# Minibinder variants against UPF0102 protein AN396_10760

The target was UPF0102 protein AN396_10760 from unclassified Candidatus Epulonipiscium.

Target sequence: MQERKTSVEIGKYYEDVAAQFLIDKGYTILKRNYRKKYEGEIDIICQRDDNIVFVEVKYRKSVRYGFPREFITYKKQNRIITVSKYYMMEEYNYDAVYTYDVIEICNDNINHIENAFFGG

Starting binder: QKEKKKKIKKKAKEILRQIKSHKKNLKLNVKYMLADGDDPKDIKKMIKRAKRAIKRFRKILKALLKQ

This is the structural model for those sequences.
């Protein structure tokens, strides 16, 4: 018998998995699904030490997607960076160090790609 | 005094790890953007952004080691 899940339910599950993974690594979750209308959304915003980390969660069915599977397109990078700047402005988090990470989940394997791209 | 030095050393090691990670992923992002046929101007902007991020980590490291 096959269990069915909607794409929304699957996405939420993997975001929960990623968030727990980060907590287990010593991160503090600051915000989830931070959205700026017309600009985009950041899946997870967390903190470790003095570093604010903006996390994009990617779920993939198979590692056979190959070479670009770890890559976030430049367009998507720019949207995440833009939304992160709104977050930083609203929280007035001074000259904090911030980075952009990707958590890639394929089957039950979690790959945390630190500093996946750059906001400058 | 010894405990303070140990904390500084640990933080410096982490910052160096972050710099190394940034450099590796800069190279990968350039490779991926070229493969995607991205505009050279956008690649140049991304490289500049990445270099600025690395410079920021180096400034933090320098300030930490002055303590």
């Amino acid at each position: 018998m096959q269990e069915r899940k909607t794409s929304v339910e699957i996405g939420k599950y993997y975001e929960d998995v990623a968030a727990q993974f980060l907590i287990d690594k010593g991160y503090t979750i600051l915000k989830r699904n931070y959205r700026k209308k017309y600009e985009g959304e950041i899946d997870i915003i967390c903190q470790r030490d003095d570093n604010i980390v903006f996390v994009e969660v990617k779920y993939r069915k198979s590692v056979r997607y190959g070479f670009p599977r770890e890559f976030i397109t430049y367009k998507k990078q720019n949207r995440i960076i833009t939304v992160s700047k709104y977050y930083m402005m609203e929280e007035y988090n001074y000259d904090a160090v911030y980075t952009y990470d990707v958590i890639e989940i394929c089957n039950d394997n979690i790959n945390h790609i630190e500093n996946a791209f750059f906001g400058g | 005094q010894k405990e303070k030095k140990k904390k500084i050393k640990k933080k410096a090691k982490e910052i160096l790890r972050q710099i190394k990670s940034h450099k590796k992923n800069l190279k990968l992002n350039v490779k991926y953007m070229l493969a995607d046929g991205d505009d050279p101007k956008d690649i140049k902007k991304m490289i500049k952004r990445a270099k600025r991020a690395i410079k920021r980590f180096r400034k933090i490291l320098k300030a930490l080691l002055k303590q």

All structures and outcomes here are predictions, with no measured affinities behind them.

## 1. Binder positions 56 and 60

Arg56→Lys + Ile60→Lys ranked higher than the start and became the running best. On the binder's second helix, Lys56 only grazed target Gly120, whose backbone the arginine had hydrogen-bonded. Position 60 exchanged contact with target Val97 for a hydrogen bond to Asn51, suggesting that a long polar side chain suited this edge.

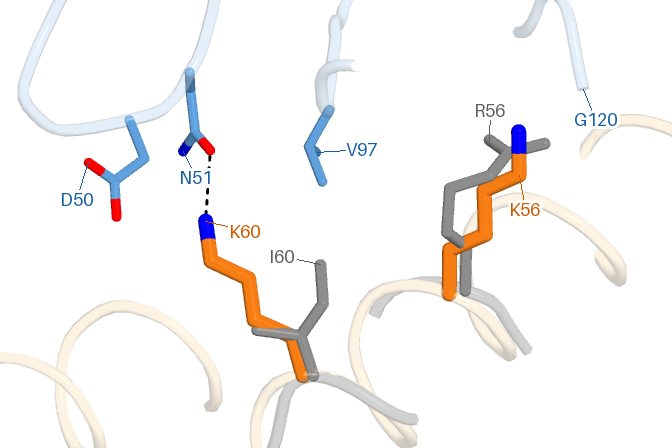
Ile60→Lys and Arg56→Lys near target Asp50, Asn51, Val97 and Gly120, with old side chains gray, new ones orange and target residues blue. Here and below, any dashes link polar atoms that lie close in one sampled model; the text follows the consensus of the predictions, so the two can differ.

## 2. Binder positions 32 and 49

Tyr32→Ala + Arg49→Lys ranked far lower, and its placement was uncertain. First-helix Tyr32 had rested against target Phe71. Second-helix Arg49 had hydrogen-bonded to target Tyr74 and Asn78 while touching Ile81 and the Phe118–Gly120 tail. Lysine kept the charge but lacked the broad guanidinium group that may have supported these contacts.

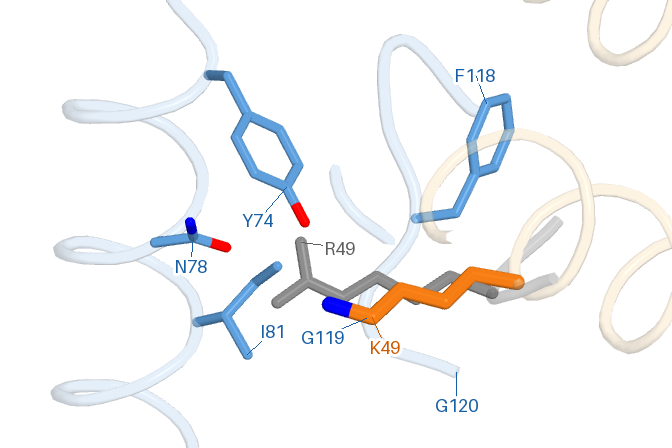
Arg49→Lys beside target Tyr74, Asn78, Ile81 and Phe118–Gly120.

## 3. Binder positions 49 and 60

Arg49→Phe + Lys60→Tyr came out far behind in the prediction. No reliable arrangement emerged. Phenylalanine could not supply Arg49's hydrogen bonds, though replacing Lys60, the partner of target Asn51, may also have mattered.

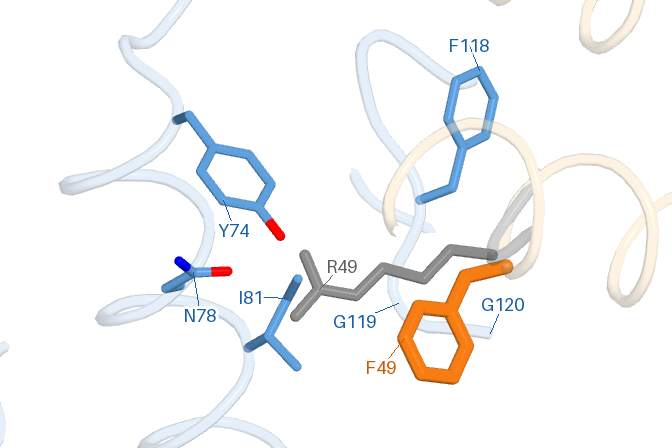
Arg49→Phe laid onto the earlier pose, near target Tyr74, Asn78 and Phe118.

## 4. Binder positions 14 and 45

Glu14→Arg + Lys45→Asp was inferior by the score. On the first helix, position 14 traded a like-charge neighbor, target Glu114, for a salt bridge to Asp49, but approached the positive Arg48. Second-helix Asp45 hydrogen-bonded to target Tyr74, which lysine had only brushed. Binder Arg17 and Gln18 lost their polar links to Glu114, possibly outweighing these gains.

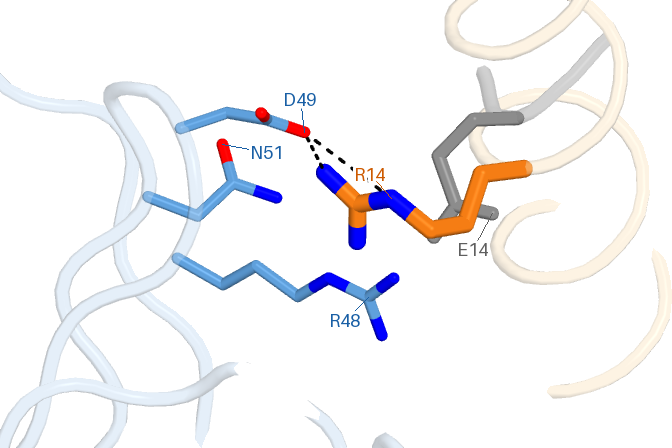
Glu14→Arg near target Arg48, Asp49 and Asn51.

## 5. Binder positions 14 and 32

Glu14→Arg + Tyr32→Ala was expected to be a much weaker binder. Arg14 only skimmed target Asp49–Asn51, and alanine gave up the tyrosine's contact with Phe71. Binder Arg17 and Gln18 again let go of target Glu114, and Gln18 also of Asn115, so the first helix apparently loosened at both ends.

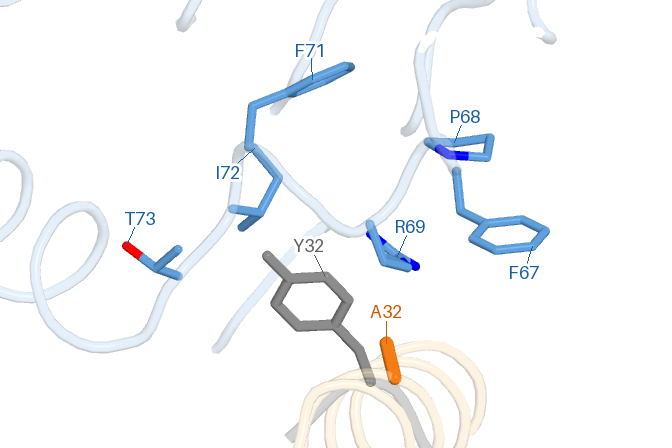
Tyr32→Ala beside target Phe67–Thr73, including Phe71.

## 6. Binder positions 45 and 56

Lys45→Asp + Lys56→Phe was computed to be unfavorable. Asp45 hydrogen-bonded to target Tyr74, and position 56 moved from the fringe of Gly120 onto Phe118. The binder shifted, gaining contacts with target Glu70 and Pro68 but losing the bonds from its Arg17 and Gln18 to Glu114. The aromatic contact may have come at the expense of the earlier fit.

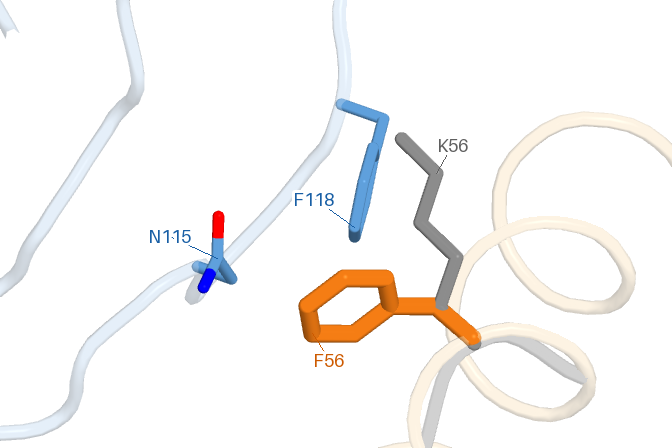
Lys56→Phe near target Asn115 and Phe118, with the old binder laid onto the new pose.

## 7. Binder positions 21 and 28

Ser21→Asn + Leu28→Met ranked about level with the running best, which stayed. On the first helix, Asn21 kept serine's hydrogen bond to target Asn115 but lost that to the Glu114 backbone. Methionine lay against target Phe71 as leucine had, so both mutations largely preserved the local chemistry.

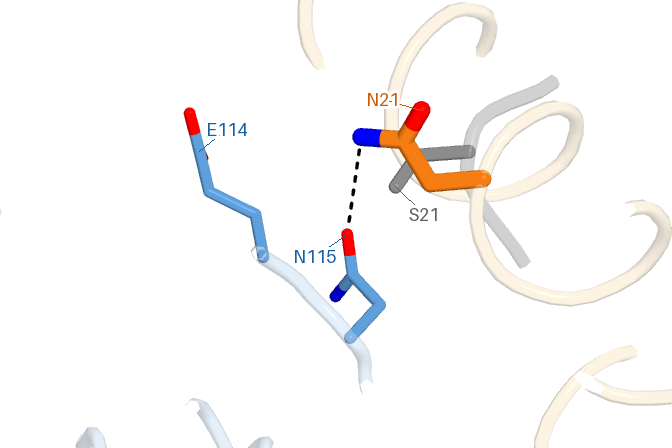
Ser21→Asn beside target Glu114 and Asn115.

## 8. Binder positions 7 and 32

Lys7→Arg + Tyr32→Leu ranked lower. Neither residue at position 7 engaged the target consistently, and leucine still met target Phe71, so the contacts did not explain the decline.

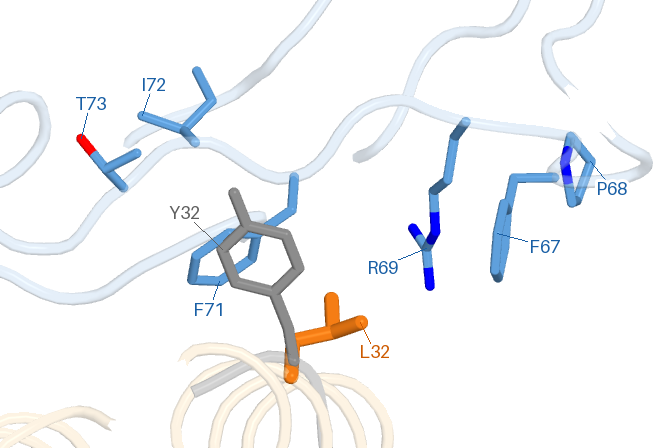
Tyr32→Leu beside target Phe67–Thr73, including Phe71.

## 9. Binder positions 11 and 50

Lys11→His + Ala50→Ile was far inferior by the score and could not be placed reliably. Lys11 had made no lasting target contact, whereas second-helix Ala50 had sat against target Phe118. A bulky, branched isoleucine may have crowded that ring.

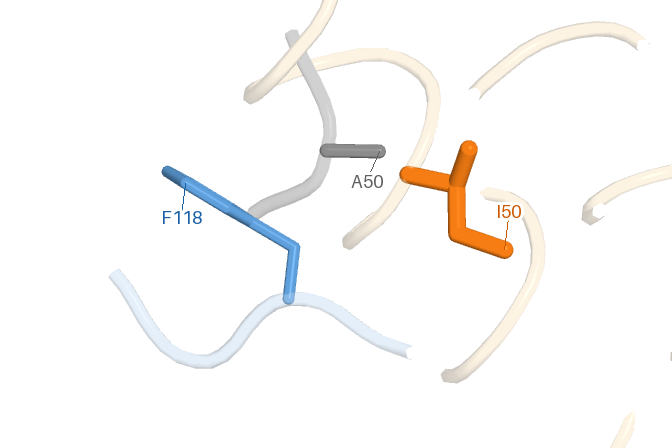
Ala50→Ile beside target Phe118.

## 10. Binder positions 52 and 57

Arg52→Tyr + Phe57→Gln ranked far lower, with no trustworthy docking. On the second helix, Arg52 had hydrogen-bonded to the backbone of target Gly120, and Phe57 had covered the strand residues Val97 and Thr99. Losing either the polar anchor or the hydrophobic cover could have been responsible.

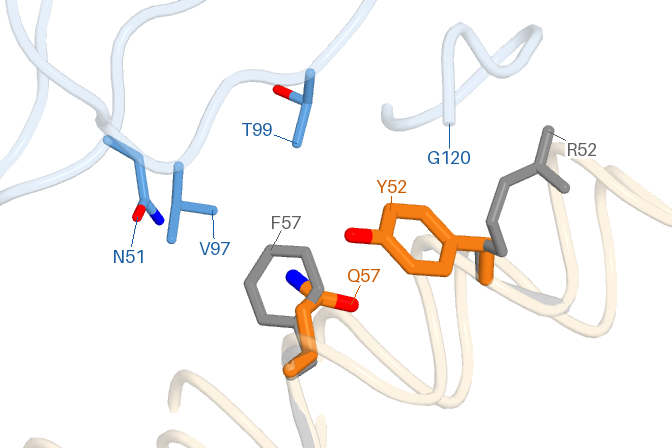
Phe57→Gln and Arg52→Tyr laid onto the earlier pose, near target Asn51, Val97, Thr99 and Gly120.

## 11. Binder positions 49 and 52

Arg49→Lys + Arg52→Lys fell far behind in the prediction. Lys49 still reached target Asn78 and the tail but lost Tyr74 and Ile81. Lys52 touched target Gly120 without the backbone hydrogen bond. Since both charges were preserved, arginine's shape and hydrogen-bonding capacity probably mattered at one or both sites.

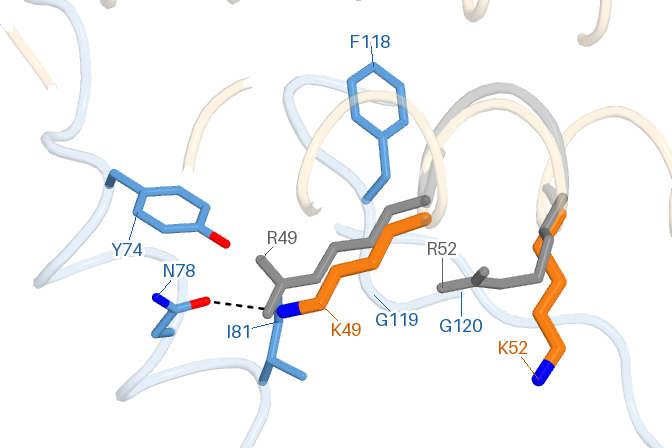
Arg49→Lys and Arg52→Lys near target Tyr74, Asn78, Ile81 and Phe118–Gly120.

## 12. Binder positions 14 and 22

Glu14→Arg + His22→Thr was expected to be a stronger binder and became the running best. Arg14 left behind the like-charge pairing with target Glu114 and salt-bridged to Asp49, while lying against the positive Arg48. First-helix Thr22 kept histidine's contact with target Phe118 but released Asn115. Binder Gln18 switched to target Asn51, and Lys60 moved from Asn51 to Val97. Because Arg14 had appeared in lower-ranked variants, the smaller threonine may have let the helix settle, but neither mutation was tested alone.

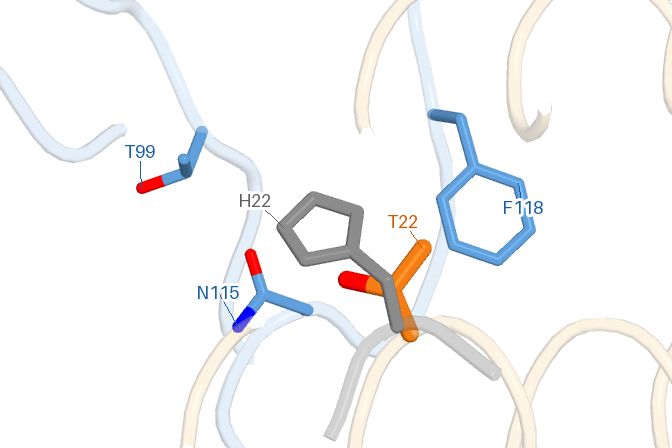
His22→Thr near target Thr99, Asn115 and Phe118.

## 13. Binder positions 32 and 45

Tyr32→Ala + Lys45→Asp made little predicted difference and was not kept. Alanine lost the contacts with target Phe67 and Phe71. Asp45 gained a hydrogen bond to target Tyr74, while binder Arg49 lost its own. Tyr32 was therefore dispensable in this combination, perhaps through compensation.

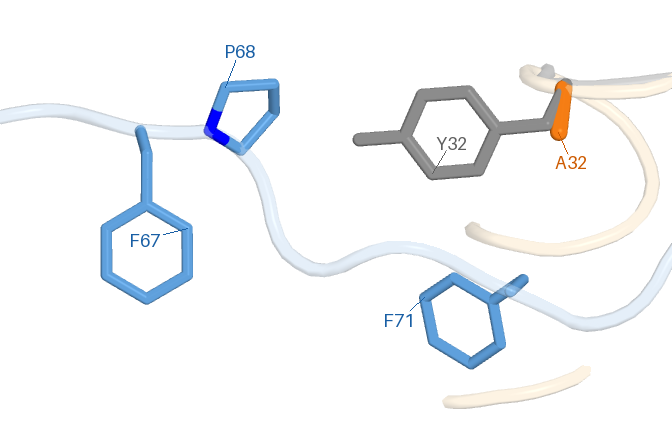
Tyr32→Ala near target Phe67, Pro68 and Phe71.

## 14. Binder positions 31 and 50

Lys31→Glu + Ala50→Gly roughly tied with the running best, which was retained. Position 31 stayed clear of the target, and glycine kept only marginal contact with target Phe118. Together with variant 9, this suggested that position 50 tolerated shrinking more readily than growth.

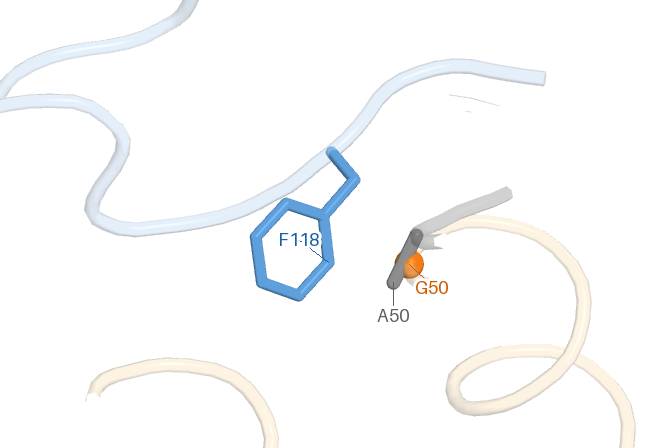
Ala50→Gly beside target Phe118.

## 15. Binder positions 26 and 49

Leu26→Phe + Arg49→Gln was computed to be unfavorable. First-helix Phe26 met target Phe118 as leucine had. The shorter, neutral Gln49 still touched Phe118 and Gly119 but lost the hydrogen bonds to target Tyr74 and Asn78. Binder Asn29 also lost its bond to target Gln77, so a thinner polar network was a plausible cause.

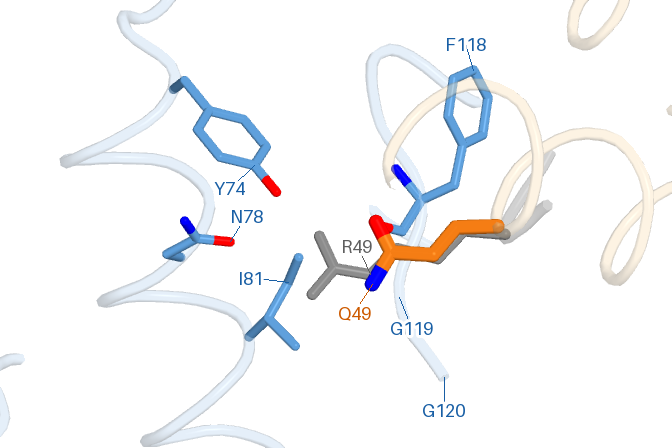
Arg49→Gln near target Tyr74, Asn78, Ile81 and Phe118–Gly120.

## 16. Binder positions 32 and 42

Tyr32→Asn + Asp42→Leu ranked lower. Asn32 kept contact with target Phe71 but not Phe67, and second-helix Leu42 lay against Tyr74 as aspartate had. Binder Lys60 exchanged a salt bridge to target Asp50 for a hydrogen bond to Asn51. Given alanine's tolerance in variant 13, lost tyrosine contact alone was an unconvincing explanation.

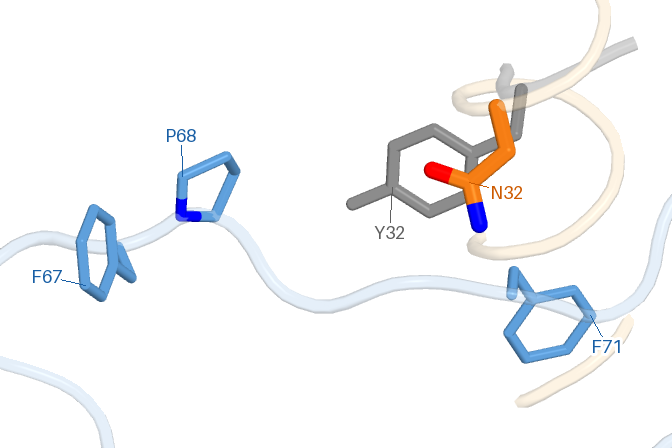
Tyr32→Asn near target Phe67, Pro68 and Phe71.

## The final design and the target's preferences

Variant 12 was the overall best, carrying Glu14→Arg + His22→Thr + Arg56→Lys + Ile60→Lys. It ranked far higher than the start, with a confidently predicted interface.

Final binder: QKEKKKKIKKKAKRILRQIKSTKKNLKLNVKYMLADGDDPKDIKKMIKRAKRAIKKFRKKLKALLKQ

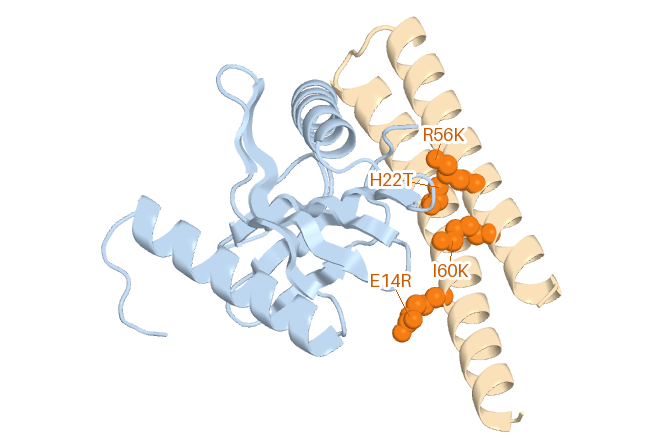
The final complex, with the target pale blue, the binder pale orange and side chains that differ from the start as orange spheres.

The predictions favored two helices enclosing target Phe118 with binder Thr22, Leu26, Met46 and a small residue at position 50. Arginine at binder position 49 was the best-supported preference: it linked target Tyr74 and Asn78 to the tail, and every variant replacing it ranked lower, though always alongside another mutation. Binder Arg52 at target Gly120 and hydrophobic Phe57 over Val97 and Thr99 also appeared worth keeping.

Small polar side chains at binder positions 21, 25 and 29 supplied hydrogen bonds to target Glu114–Ala116 and Gln77. Positive residues at binder positions 14 and 60 complemented target Asp49 and Asp50, although Arg14 was favored only together with Thr22. Binder Tyr32 covered target Phe67 and Phe71, and no variant replacing it came out ahead. The predictions argued against bulk at position 50, aromatic substitutions at 49, 52, 56 and 60 in the pairings tried, and treating lysine as equivalent to arginine at 49 and 52.